# A helical minibinder against a DUF4102 domain-containing protein

The target, a DUF4102 domain-containing protein from a Kiritimatiellia bacterium: MIKKTKKTAAYRRVASRLKRLLTDGQVIEGSLSRVTAGSAAHWHLTRKVNGRTQTLYVPMSSVEEVRDWIRRWKEAKRLLKELGDCSRSVLASSAPRRATTGGSASSGSSGAGRPRSRTTAKRSGR

The starting binder, 69 residues long: MSELERLYRLMGEAESNEEYMAVKVRLVDYYARNGMEREALRVIREMGNMGMSERDLRRYRRYVRSMMQ

Modelled complex:
């Protein structure tokens, strides 16, 4: 049976925050820019996809709303990176667990194989 | 107000991407009718960035070139 890695409390907290962010509003990837031609101005939302520019027109009445969606997109990306970092920390600290050899079969032989035990003293700080 | 200024004003007043694109098509026509090939082709490139198909873009480019005679 393949043993699954548990989610940490840190992972769960960040995931909950990301869930709230996504349910409380919308997200959109891109940069807002104002395009001025003559006396008129209008707004574009642009992003690059596979090296190609994609452009959407943003009506003036929607600019502030889209600006918020962009802000939320950036925050969502940051939270996703944090989730990944949480998982990386778990993998980095999940070096193969020492199998408990069941010391009941022989005395003394289990010492070297104790699972995850911290046999060295921690710094006395506290 | 000049026709060009009116077209840019209409773009700023558009309420949808569809409406905005329709005004860009009119802008291509304006530039083509006035012999402004580079400007017309720039707008066509922008229309491509907004998702217009390559087939349609080729049609507009042919139109612009025909107007330059």
């Amino acid at each position: 049976m393949i043993k699954k890695t548990k989610k940490t409390a840190a992972y769960r907290r960040v995931a909950s925050r990301l869930k709230r962010l996504l349910t409380d509003g919308q997200v959109i990837e891109g940069s807002l820019s104002r395009v001025t031609a003559g006396s008129a101005a209008h707004w574009h939302l642009t992003r690059k996809v596979n090296g190609r520019t994609q452009t959407l027109y943003v009506p003036m009445s929607s600019v502030e709303e889209v600006r918020d969606w962009i802000r939320r997109w950036k925050e969502a990306k940051r939270l996703l990176k944090e989730l990944g970092d949480c998982s990386r920390s778990v993998l980095a600290s999940s070096a193969p667990r020492r199998a408990t050899t069941g010391g009941s079969a022989s005395s003394g032989s289990s010492g070297a194989g104790r699972p995850r035990s911290r046999t060295t003293a921690k710094r006395s700080g506290r | 107000m000049s026709e060009l200024e009116r077209l840019y004003r209409l773009m700023g007043e558009a309420e949808s991407n569809e409406e905005y694109m329709a005004v860009k098509v009119r802008l291509v026509d304006y530039y083509a009718r006035n012999g402004m090939e580079r400007e017309a082709l720039r707008v066509i490139r922008e229309m491509g960035n907004m998702g217009m198909s390559e087939r349609d873009l080729r049609r507009y480019r042919r139109y612009v070139r025909s107007m330059m005679q």

The site lies on the target's β-strands, which carry A37, A40, A41, H42, H44 and the run from T53 to Y57, together with the loop residues G38, S39 and P59. Every structure and outcome here is computed, so the verdicts reflect predicted interface quality and no measured affinity.

In the starting model, the binder's first helix rests Y8 against target A37 and M11 against target H42. The binder backbone at M11, G12 and the loop residue A14 hydrogen-bonds to target Y57. From the second helix, binder N17 bonds to the backbone of Y57, while binder Y20 bonds to target H42 and H44 and leans on H42 and Y57. The third helix brings binder N49 and M50 to target T53 and T55.

All substitutions are in the binder, and each design is built from and compared with the current lead, initially the starting sequence.

## The helices along the target's strands

With E46→L, in the third helix, the design comes out ahead in the prediction and becomes the current lead. The glutamate makes no persistent contact with the target, whereas the leucine settles against target H44 and T55. A histidine ring and a threonine methyl group both offer surface that a nonpolar side chain can cover, so the gain probably comes from this added packing.

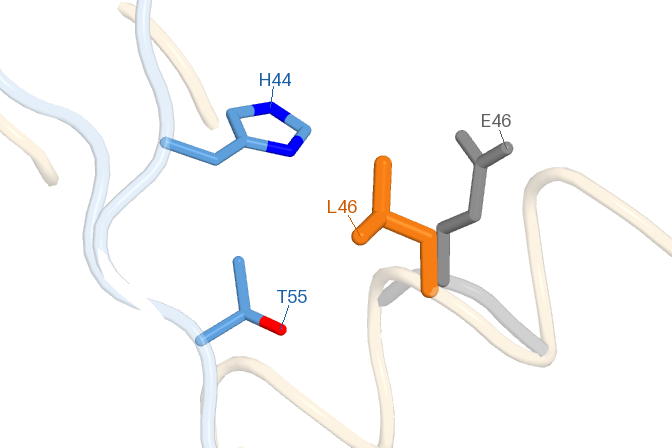
E46→L beside target H44 and T55, with the old side chain in gray, the new one in orange and target residues in blue. The close-ups each come from a single predicted structure, whose polar contacts are dashed; some don't hold up in repeat predictions, and the text doesn't count them.

The next design pairs M11→L with G12→A in the first helix and is expected to be a stronger binder, so both are carried forward. Leucine keeps methionine's contact with target H42 and its backbone hydrogen bond to target Y57. In the model with L46, binder G12 only grazes target A41, H42 and Y57, but alanine recovers the backbone bond to Y57. Alanine favors a helix more than glycine does and may steady this turn, although the credit cannot be divided between the substitutions.

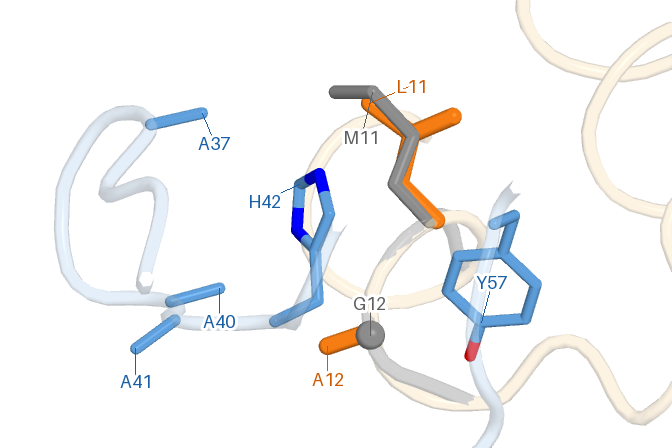
M11→L and G12→A with target A37, A40, A41, H42 and Y57.

E15→D with N49→H comes out level in the prediction, and the current lead stays. In the loop after the first helix, either acid at position 15 merely brushes target P59. Histidine at 49 reproduces asparagine's contact with target T53 and its backbone-to-backbone hydrogen bond with target T55, a bond that needs no particular side chain.

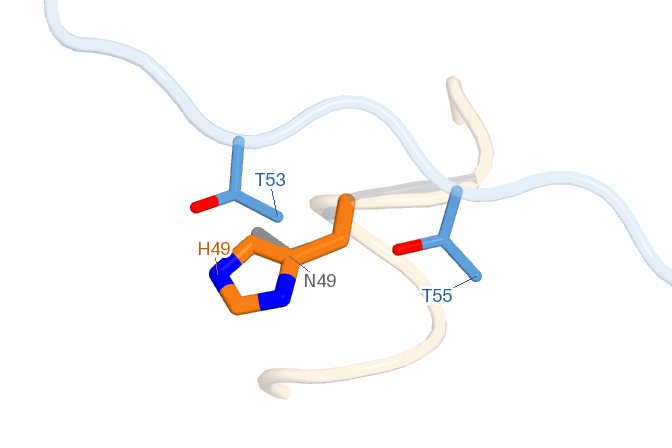
N49→H next to target T53 and T55.

## Around the target's H42 and Y57

A14→L together with N17→R falls far behind in the prediction. In the current lead, binder A14 and N17 both lie against target Y57, with A14 bonding through its backbone and N17 bonding to the tyrosine's backbone. The variant cannot be placed reliably, so there are no new contacts to read. Both replacements are larger, and crowding or loss of the asparagine's bond could be responsible.

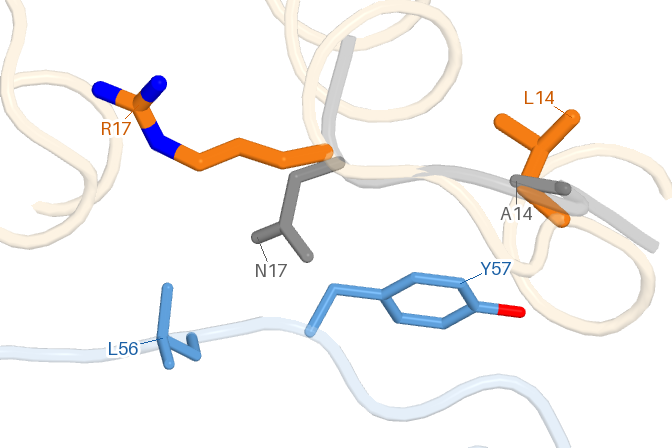
A14→L and N17→R near target L56 and Y57, with the variant overlaid on the earlier design's pose.

A12→L on its own is expected to give a weaker binder. The leucine reaches target A40, A41 and H42, but position 12 loses its backbone hydrogen bond to target Y57. The likely explanation is that accommodating the larger side chain shifts the end of the helix, and the new packing does not repay that cost.

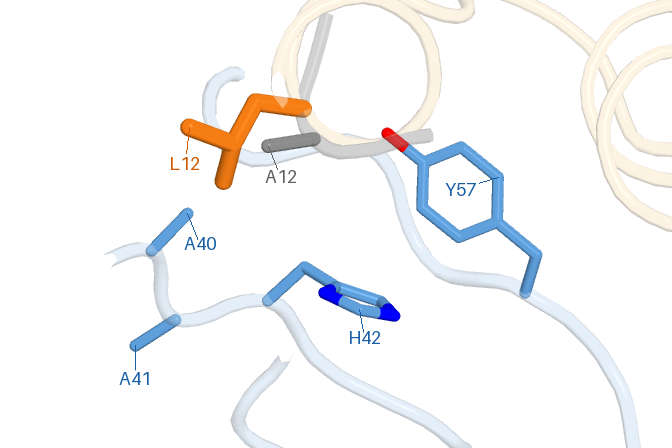
A12→L among target A40, A41, H42 and Y57.

For L11→V with E15→R, the predicted binding is essentially unchanged, and neither is kept. Valine still touches target H42 and retains the backbone bond to target Y57. Arginine at 15 is as marginal to target P59 as glutamate, which suggests that charge matters little at this edge.

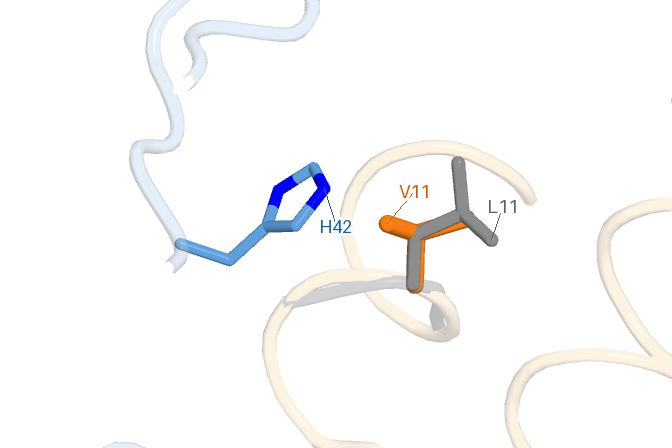
L11→V beside target H42.

Combining A12→W and N17→Y is expected to produce a much weaker binder. No dependable bound arrangement emerges once these rings replace two residues that hydrogen-bond to target Y57. Tryptophan may be too large at 12, in keeping with the leucine result, but the change at 17 could equally be to blame.

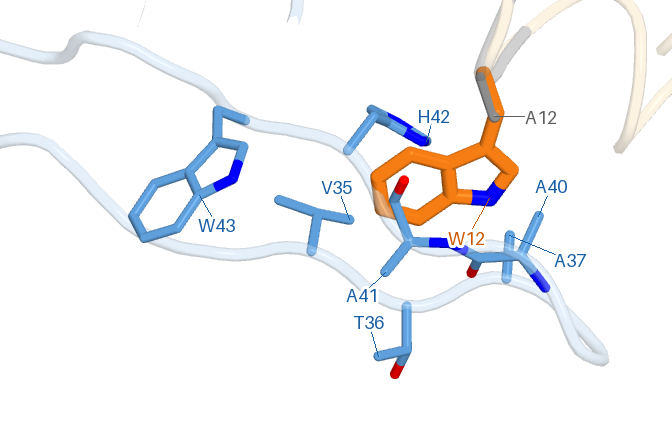
A12→W, overlaid on the earlier design's pose, with target V35, T36, A37, A40, A41, H42 and W43.

The design with N17→M and M50→L comes out far behind in the prediction. Its position on the target is uncertain. Methionine lacks the amide with which binder N17 bonds to the backbone of target Y57, and leucine alters the shape of the side chain that rests on target T55. Replacing N17 is common to all three designs that cannot be placed, which points to that residue, though each also carries a second substitution.

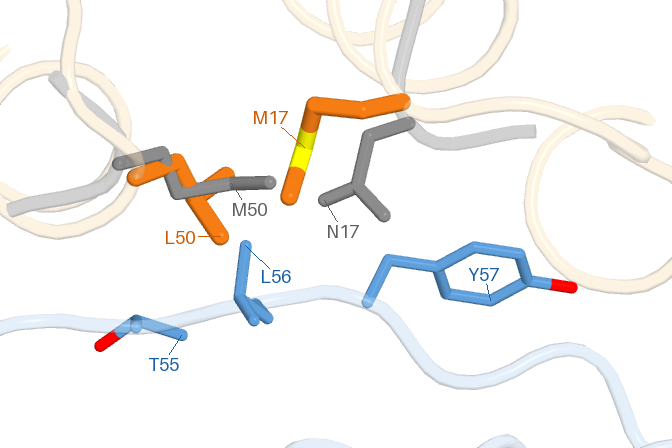
N17→M and M50→L near target T55, L56 and Y57, with the variant overlaid on the earlier design's pose.

L11→I leaves the prediction about where it is, and leucine stays. Isoleucine still lies against target H42, although its backbone bond to target Y57 is no longer seen. Position 11 appears to accept several aliphatic shapes, and this particular bond seems dispensable here.

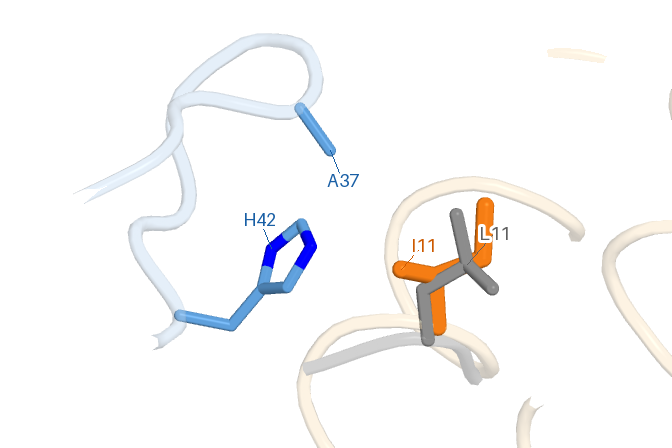
L11→I with target A37 and H42.

## From the target's A37 to its T53 and T55

Y8→F with K24→L comes out ahead in the prediction, and this design takes over as the current lead. Phenylalanine covers target A37 and G38 just as tyrosine does by this stage, and that small, nonpolar patch has little obvious use for a hydroxyl. Position 24, in the second helix, has no lasting target contact as either lysine or leucine, so any effect there is presumably on the binder's own fold. Binder E5 also gains a hydrogen bond to target S39. The contacts do not settle which substitution matters.

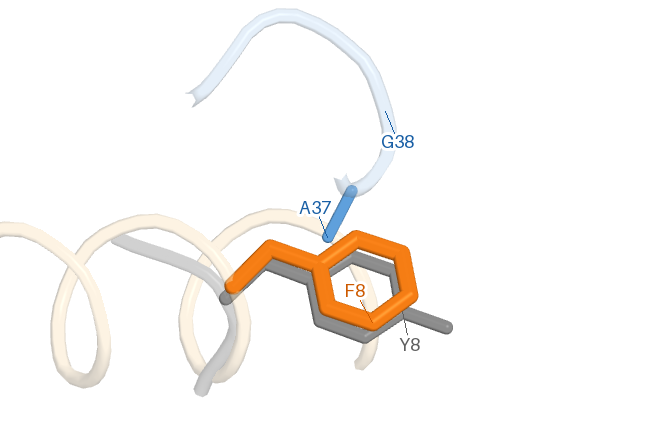
Y8→F against target A37 and G38.

A design carrying L11→F and N49→S is expected to be a weaker binder. Phenylalanine keeps the contact with target H42 and the backbone bond to target Y57, yet binder A12 loses its own bond to Y57 and binder E5 its bond to target S39. Serine at 49 keeps the backbone pairing with target T55 and adds a side-chain bond to it, but gives up the packing against target T53. A displaced first helix, the lost T53 contact or both could account for the decline.

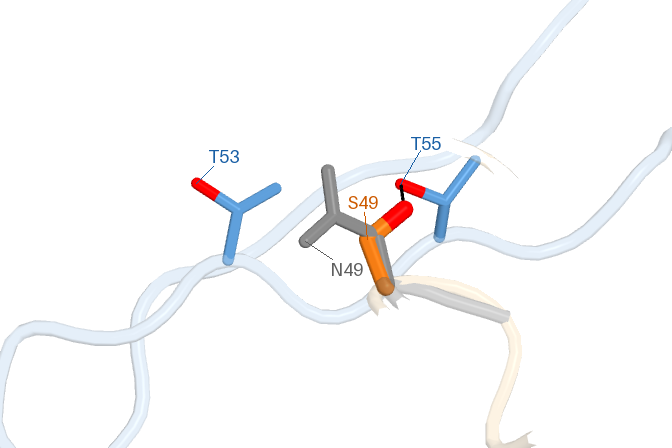
N49→S beside target T53 and T55.

F8→Y plus L46→W comes out behind in the prediction. The restored tyrosine touches target A37 and H42 instead of A37 and G38. Tryptophan keeps target H44 but reaches toward target V35 and leaves T55. The indole may be too large for the spot that leucine fills, although the simultaneous reversion at 8 prevents a clean attribution.

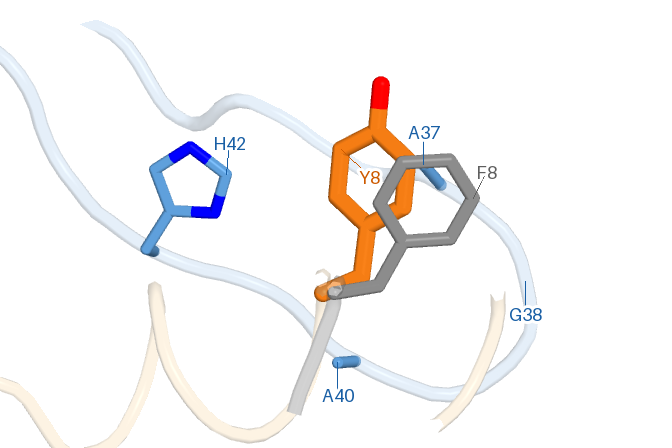
F8→Y with target A37, G38, A40 and H42.

## The rim near the target's P59, T53 and S39

Pairing L11→F with E15→Q is expected to weaken binding. Glutamine only skims target P59 and S61, little different from glutamate. Phenylalanine again preserves the contacts of position 11 while neighboring binder A12 loses its bond to target Y57. That recurrence with a different partner suggests that the ring disturbs the end of the helix.

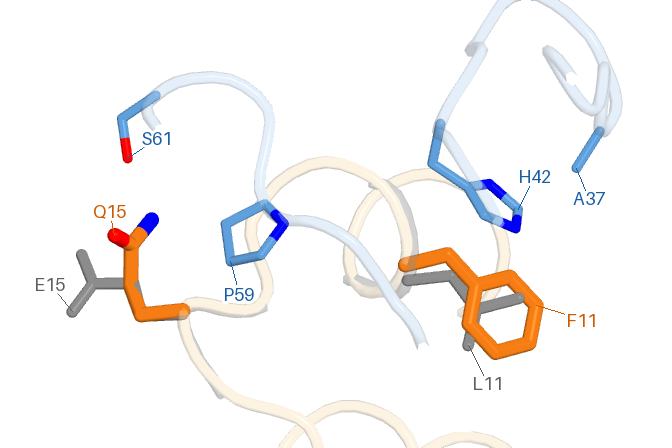
L11→F and E15→Q with target A37, H42, P59 and S61.

E13→Q with N49→T is on a par with the current lead in the prediction and is not adopted. Position 13, in the first helix, makes only glancing contact with target Y57 either way. Threonine at 49 keeps both the packing against target T53 and the backbone pairing with target T55, and its additional hydrogen bond to T55 brings no evident gain.

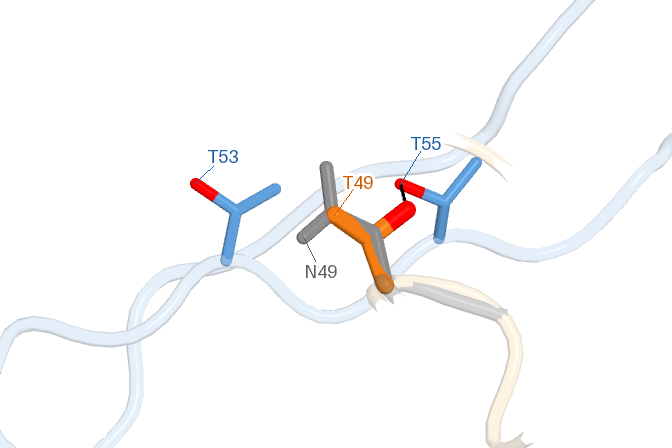
N49→T next to target T53 and T55.

With E5→D, the design is expected to bind about as well as the current lead, which remains in place. The shorter acid loses the hydrogen bond to target S39 and finds no other stable contact. That bond therefore seems to be worth little, as is common where water can compete, and is unlikely to explain the gain from Y8→F and K24→L.

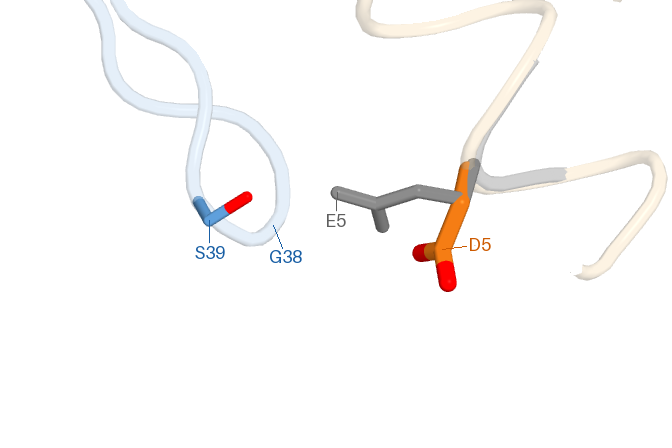
E5→D near target G38 and S39.

L11→F with E15→L lands far behind in the prediction. Phenylalanine maintains the contacts with target H42 and Y57, and once more binder A12 loses its bond to Y57. Leucine at 15 hardly meets target P59. The drop is larger than with glutamine at 15, which the contacts do not explain; a hydrophobic side chain may be poorly suited to this loop position.

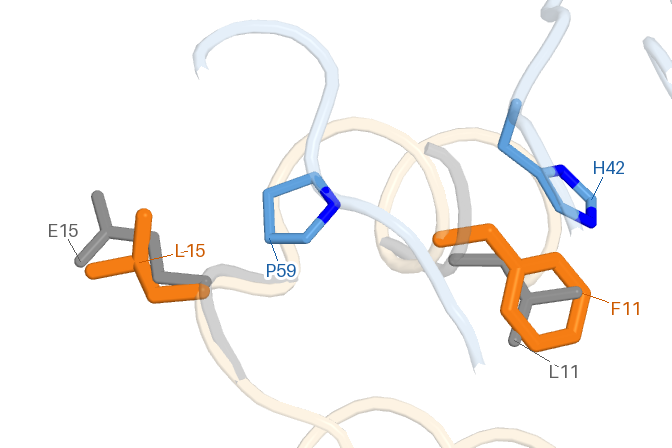
L11→F and E15→L with target H42 and P59.

## What the target wants from a binder

The best design overall carries Y8→F, M11→L, G12→A, K24→L and E46→L. It comes out far ahead of the starting binder in the prediction, and its interface is modelled with confidence.

Its sequence: MSELERLFRLLAEAESNEEYMAVLVRLVDYYARNGMEREALRVIRLMGNMGMSERDLRRYRRYVRSMMQ

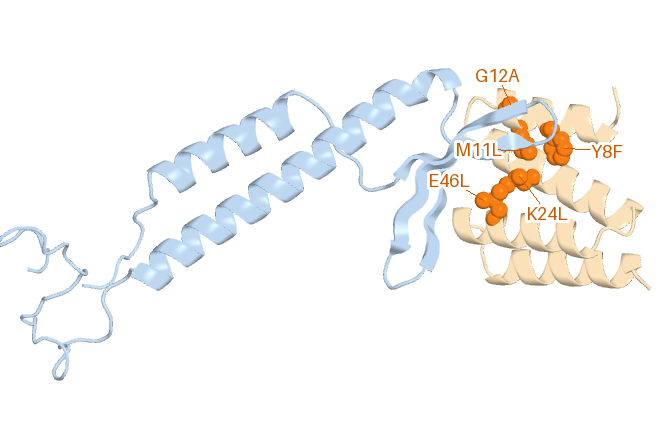
The final complex, with the target in pale blue, the binder in pale orange and the side chains that differ from the start as orange spheres.

The predictions favor a close fit around target Y57 and H42. That means a medium-sized aliphatic residue at binder position 11, alanine at 12, and retention of A14 and N17, whose amide bonds to the target backbone. Binder Y20 links target H42, H44 and Y57, though its importance is untested because it is never substituted.

On the flanks, they favor leucine at binder position 46 to cover target H44 and T55, the only gain traced to a single substitution. Phenylalanine at 8, over target A37 and G38, is favored in combination with leucine at 24. Binder position 49 pairs its backbone with target T55 and accepts asparagine, histidine or threonine, all of which also touch T53, while binder M50 adds packing against T55.

Binder positions 5, 13 and 15 tolerate the polar alternatives tried, at least when position 11 stays aliphatic. The predictions argue against an aromatic ring at 11, a large side chain at 12 and replacement of N17, and more tentatively against extra bulk at 14 or 46 and leucine at 15.